User: The target is maleylacetoacetate isomerase from Hypocreales fungi, possibly just one domain of it, and the binder is a nanobody.

Target: MDSADTFHLHTFYSSSCCQRIIIAAQLKSIPLKFSYINLTKDEQRKDDYMRRFNPSGSVPTLVVSSDTRPELIIRQSATVLEYFEERFPTQHPLLPPTDQPMHRALVRDFVNIITNDVQPPTNSRIAKRIRALRGKLDDQIEFVKTVFIDGLGAYEALLVQTGAESQSRGFTVGEEITMADICLIPAVDQALIYKLDLGFVPNIMRIYENLKKMAAFQAADWRRQEDTPEEHRV

Starting nanobody: QVQLQESGGGLVQAGGSLRLSCAASAAISSFVMVGWYRQAPGKERAAAAAAIPGYPPEAADSVKGRFTISRDNAKNTVYLQMNSLKPEDTAVYYCAAYDATRGNTEYWGQGTQVTVSS

The two are predicted to dock like this:
Amino acid sequence: MDSADTFHLHTFYSSSCCQRIIIAAQLKSIPLKFSYINLTKDEQRKDDYMRRFNPSGSVPTLVVSSDTRPELIIRQSATVLEYFEERFPTQHPLLPPTDQPMHRALVRDFVNIITNDVQPPTNSRIAKRIRALRGKLDDQIEFVKTVFIDGLGAYEALLVQTGAESQSRGFTVGEEITMADICLIPAVDQALIYKLDLGFVPNIMRIYENLKKMAAFQAADWRRQEDTPEEHRV
Amino acid sequence: QVQLQESGGGLVQAGGSLRLSCAASAAISSFVMVGWYRQAPGKERAAAAAAIPGYPPEAADSVKGRFTISRDNAKNTVYLQMNSLKPEDTAVYYCAAYDATRGNTEYWGQGTQVTVSS
């Protein structure tokens, strides 16, 4: 392993995308250095942050520094997960072996339900625009709940189709944590913040209860970050 | 049925501060979202601040940096801290809550008048 590189994450405690990166780094034993970007003060929108790090004005931003290579900046959490897997392929692999393309595709299919269908429309930056259309609180809540119901329902149906119920699996695919689980757990946390009743997705909830108690998921918990407000800490 | 009761309004000079309180008749920890709305004379009711527990509180652009919503679950109370008040902040302020567990119902208080004199 090239220990000369440093990995610096710009993060905010309630970001599900940042949680994905923290979980992966914990599993692979990758040390992260943190900068906490306070979204309540629009620090992600400051000119110097957007120009130097993240033109979308968001978190996460991962900065990879090297003495021997140009600085690498990655802004999409799914890309960070793929980069960690390519860079550290033997340290807790997050995908099935490369000679199993069908299983790798299945893992990525589950991942993309979360990263394409669930998280972007429910991101608070987007969801509050829905509230702004008529100035009604329930517009945001109902929109976000509908997105979660549809997306988590599809994830659940795919779990059933791939045998998760009959096998009582504690993981999305197979018997090990994959990128799919890393994306799923933070999304379930977001649904629970909205107080969505998750009784319709029992296989997801079994996986959630199994994984939430593991050290890597505990370390990334939105209630356990250095920038978590005191009223939310566990 | 949940009842919300606002207090703390009144007359204040520009540049001053007020803290509005909203007492709830049910546990506020069950609310998905709480907010403060205001209605200035001749205008539609508009959101001033809102919070979903677990997320940071938000404020409308016109009051950002000056108004802060908070809650105290032990006291069943939602607050609006209003600093650097301006005459254009004059309005009736309403507490609102959304409760998905009680039939997806929005609850509103009766309102409290805030008047900011120049």

What is the site like?

Expert: It spans helices and loops, mixing greasy target residues such as L137, I141 and Y194 with charged ones such as K128, R131 and D138. Numbering runs sequentially along each chain, not by an antibody scheme. Every structure and every effect on binding here is a computer prediction, not a measurement.

User: The starting nanobody is our baseline, and it has no reliable pose to read contacts from. Would you expect Y98->K, in CDR3, to help it engage the target?

Expert: No, it is predicted to hinder engagement. Trading an aromatic ring for a flexible positive charge leaves the pose uncertain, so no contact explains the drop.

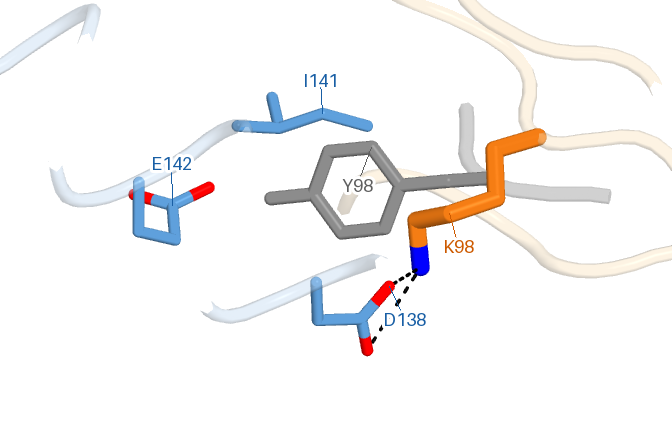
Y98->K near target D138, I141 and E142, with the old side chain gray, the new one orange and target residues blue. In every panel, a dashed line is a polar contact in that particular model; the description keeps to bonds found in a majority of the models.

User: If we make P56->Y in CDR2, again without known contacts, do we lose affinity?

Expert: Yes, predicted affinity falls. The mutant has no dependable placement either. Proline may usefully stiffen the loop, but that is a guess.

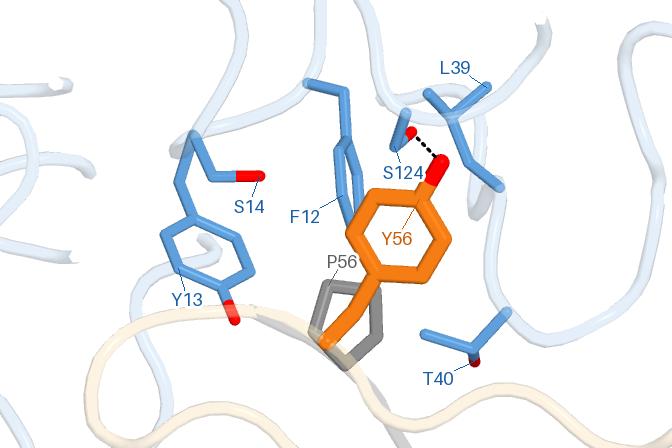
P56->Y with target F12, Y13, S14, L39, T40 and S124.

User: Would G54->L, in the same loop, help or hurt the interaction?

Expert: Hurt, by prediction, with the pose still unresolved. Glycine allows backbone shapes that leucine resists, which may matter here.

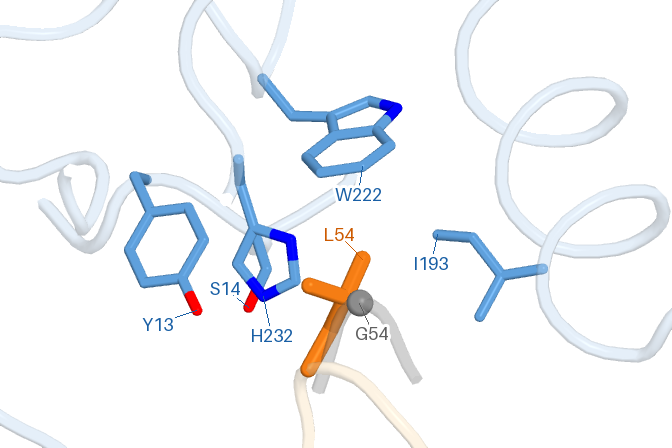
G54->L with target Y13, S14, I193, W222 and H232.

User: Would you expect G54->L to help alongside M33->V in CDR1 and E106->F in CDR3?

Expert: No, the combination should hinder engagement in the model. It still finds no settled position, and the three swaps can't be judged separately.

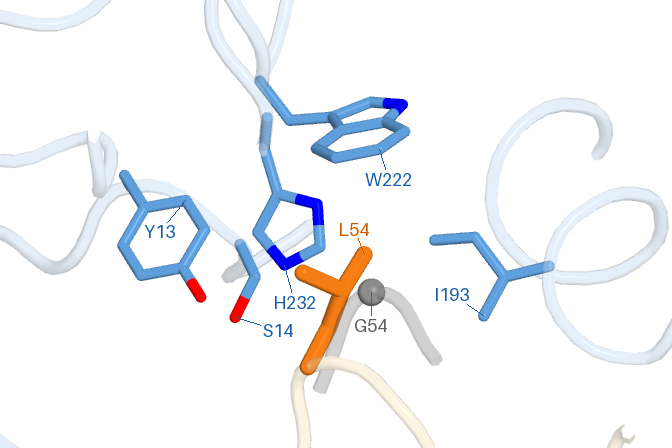
G54->L in the triple mutant, with target Y13, S14, I193, W222 and H232.

User: If we make P53->H and E58->D in CDR2, plus E106->S in CDR3, all on the unplaced starting design, do we lose affinity?

Expert: No, we are predicted to gain it, and this mutant becomes the baseline. A credible pose appears, with binder D58 lying against target K128 and forming salt bridges to both K128 and R131. Binder H53 only grazes target I193 and H232, while S106 makes no lasting contact. An acid suits that basic patch, but this mutant alone can't assign the credit.

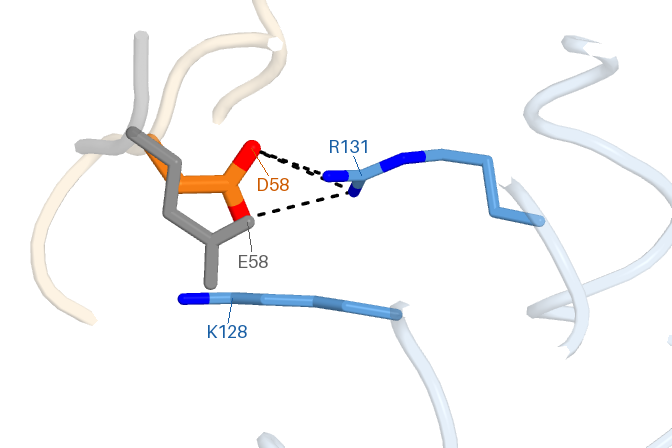
E58->D with target K128 and R131.

User: Binder G54 now hydrogen-bonds through its backbone to target Y13. Binder Y55 rests on target Q190, I193 and Y194, hydrogen-bonding to Q190, and binder Y98 rests on target D138 and I141. Would G54->K, Y55->R and Y98->F together help or hurt?

Expert: Hurt, and badly, according to the prediction. The pose becomes unreliable again. Two long positive side chains may be a poor fit where glycine and an aromatic ring sit, though any of the three swaps could be responsible.

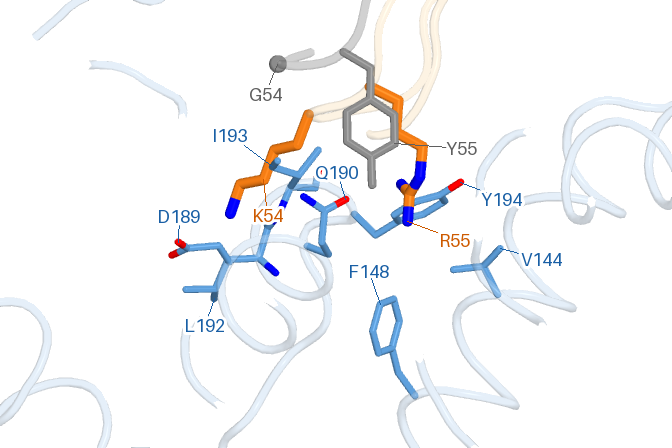
Y55->R and G54->K laid onto the baseline pose, with target V144, F148, D189, Q190, L192, I193 and Y194.

User: R102, in CDR3, has no steady contact with the target. Would you expect R102->A to help?

Expert: Yes, it is predicted to help, and the baseline takes on this swap. Alanine makes no steady contact either, so the contacts don't explain the gain. An indirect effect on loop shape or overall charge is possible.

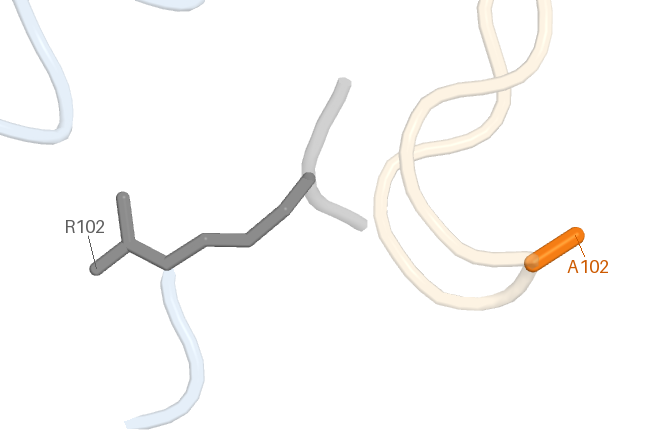
R102->A, with the old binder laid onto the new pose and no target residue close enough to draw.

User: Binder M33, in CDR1, sits against target L137 and I141. If we make M33->A, do we lose affinity?

Expert: No, the computed gain is large, and this mutant is the new baseline. Alanine still touches L137 but no longer reaches I141, and binder H53 loses its contact with target H232. Methionine may simply be too bulky here, with a methyl group letting the surfaces seat better.

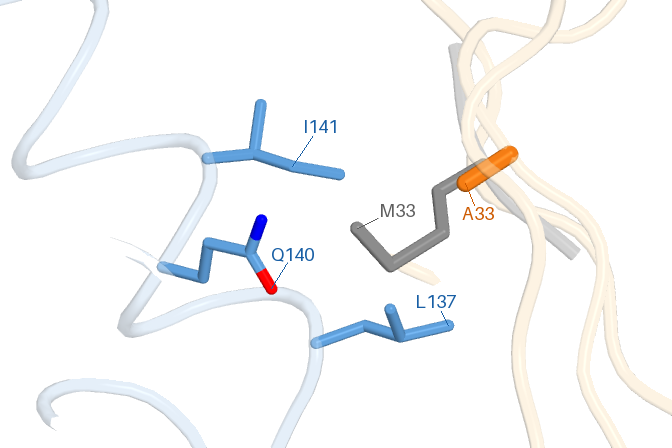
M33->A with target L137, Q140 and I141.

User: Binder D58 now leans on target K128 and forms a salt bridge with R131. Would going back, with D58->E, help or hurt?

Expert: Hurt, by a wide predicted margin, so D58 stays. Glutamate keeps the R131 bridge but loses the K128 contact, while binder I52 newly touches target L137. Since the charge is unchanged, the extra methylene probably spoils the fit. This isolates aspartate's value in the present baseline.

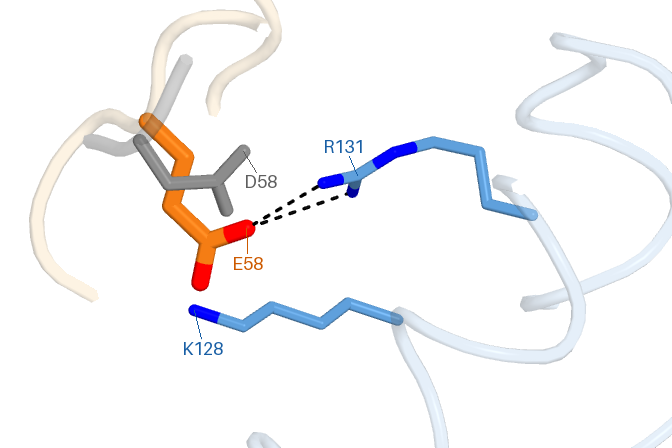
D58->E with target K128 and R131.

User: Binder Y55 lies across target S14, Q190, I193 and Y194, with its hydrogen bond to Q190. Would you expect Y55->V to help?

Expert: No, it is expected to hinder engagement. Valine merely brushes target S124, I193 and Y194, and the Q190 bond is gone. Binder G54 also loses its bond to target Y13, and binder K64 comes near the like charge of target K128. The tyrosine's reach and hydroxyl seem to anchor the loop.

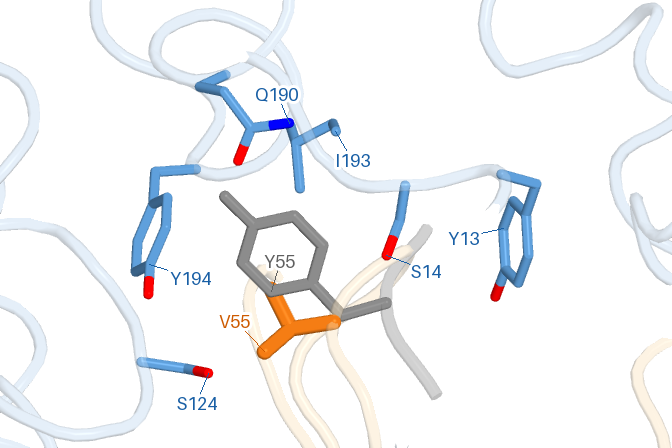
Y55->V with target Y13, S14, S124, Q190, I193 and Y194.

User: Binder Y98 contacts target D138 and I141. If we make Y98->W, do we lose affinity?

Expert: Yes, predicted affinity falls sharply. Yet tryptophan keeps both contacts, adds target L137 and hydrogen-bonds to D138, so the contacts don't account for the loss. The larger ring may strain the surrounding fit. With lysine also faring worse earlier, tyrosine looks like a good match in size and character.

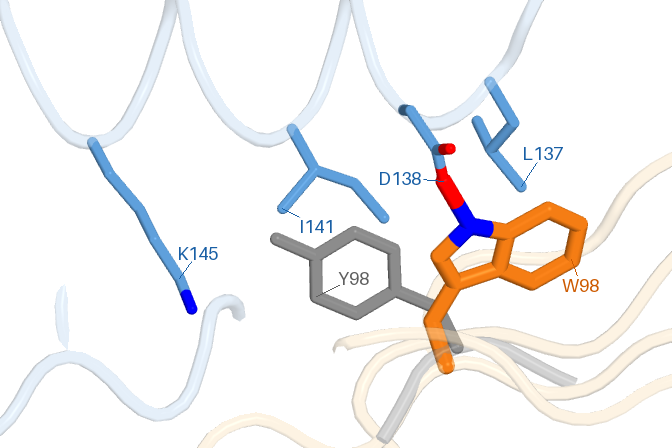
Y98->W with target L137, D138, I141 and K145.

User: Binder A50, in CDR2, touches target L137. Would A50->Q help or hurt?

Expert: Hurt, the prediction says. Glutamine keeps L137 and reaches target R131, but two framework hydrogen bonds disappear: binder Y37 to the backbone of target L137, and the backbone-to-backbone link from binder A47 to target G135. The longer side chain probably props that stretch of the target away.

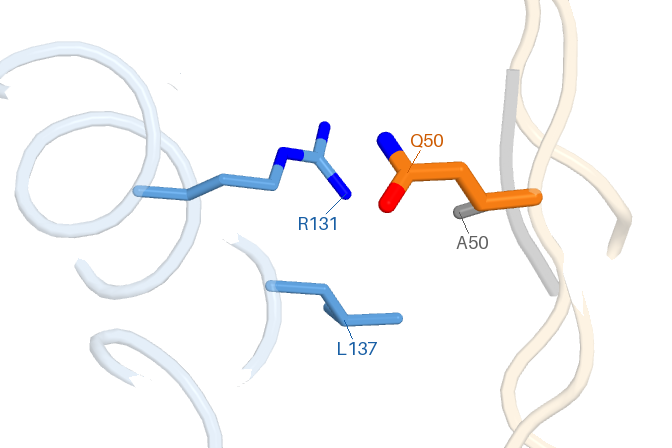
A50->Q with target R131 and L137.

User: Binder V32, in CDR1, nestles against target I141, Y194 and K195. Would you expect V32->A to help?

Expert: No, modelled engagement is weaker. Alanine holds only K195. Binder H53 picks up target K195 and binder Y98 hydrogen-bonds to target E142, but these apparently can't replace valine's nonpolar contact with I141 and Y194.

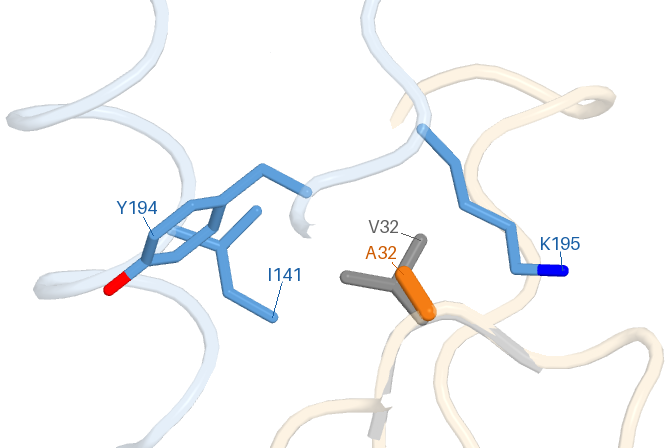
V32->A with target I141, Y194 and K195.

User: If we make V32->E instead, starting from those same contacts, do we lose affinity?

Expert: Yes, and the predicted fall is steep. Glutamate forms a salt bridge with target K145 and still touches K195, but it too loses I141 and Y194. Elsewhere, the backbone of binder S30 bonds to target K195, binder I52 meets target L137, and binder Y98 bonds to target E142. A charge beside this greasy patch probably costs more than those additions repay.

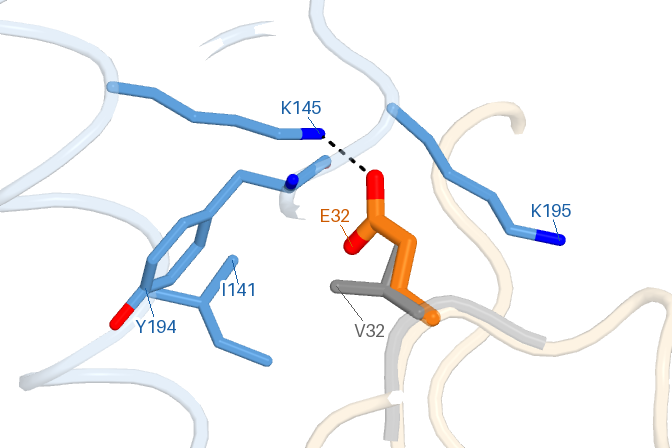
V32->E with target I141, K145, Y194 and K195.

User: Binder G35, in CDR1, only skims target L137, as N104 in CDR3 does target D138. Would G35->F and N104->S, together with V32->T at that three-residue patch, help or hurt?

Expert: Hurt, heavily, in the prediction. No trustworthy pose remains. Phenylalanine might crowd L137, and threonine brings a hydroxyl to a nonpolar spot, but the effects can't be separated.

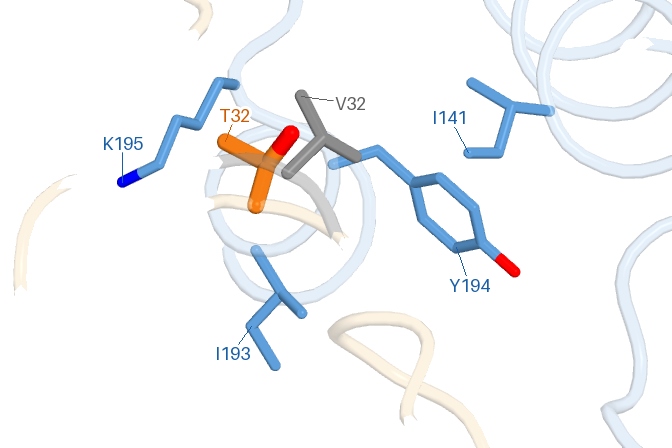
V32->T laid onto the baseline pose, with target I141, I193, Y194 and K195.

User: Which design comes out best overall?

Expert: The one carrying M33->A, P53->H, E58->D, R102->A and E106->S. It is predicted to bind far better than the start, with a confidently modelled interface.

Final nanobody: QVQLQESGGGLVQAGGSLRLSCAASAAISSFVAVGWYRQAPGKERAAAAAAIHGYPPDAADSVKGRFTISRDNAKNTVYLQMNSLKPEDTAVYYCAAYDATAGNTSYWGQGTQVTVSS

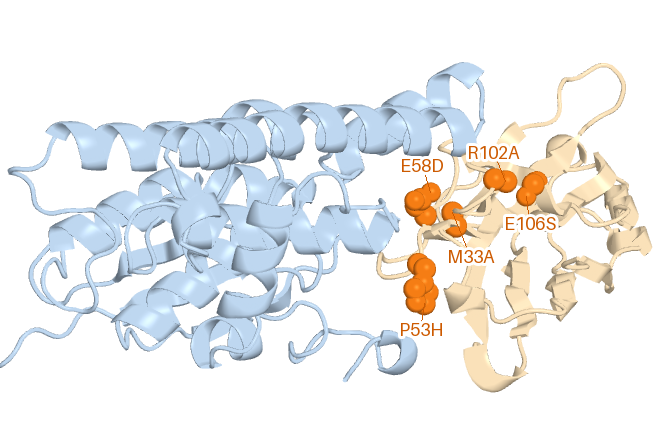
The whole final complex, with the target pale blue, the binder pale orange and side chains that differ from the start as orange spheres.

User: So what does this target want from a binder?

Expert: The predictions favor small side chains facing target L137, namely alanine at binder positions 33 and 50. That seems to leave room for framework Y37, R45 and A47 to hydrogen-bond along target G135 to L137. At binder 32 they favor a compact nonpolar valine against target I141, Y194 and K195.

Tyrosine is preferred at binder 55, covering target I193 and Y194 and bonding to Q190, and at binder 98, against target D138 and I141. Binder 58 does best with the short acid, aspartate, beside target K128 and R131. Binder G54 and P56 look worth keeping, meeting target Y13 and target F12 and T40 respectively, though their single swaps lack reliable poses. Salt bridges from binder K64 to target D42 and binder R71 to target E231 add modelled support, but are untested.

The predictions argue against bulk at binder 33 or 50, shrinking or charging 32, shrinking 55, lengthening 58 and enlarging 98. On this surface, an added contact appears to be a poor trade when it disturbs the existing fit.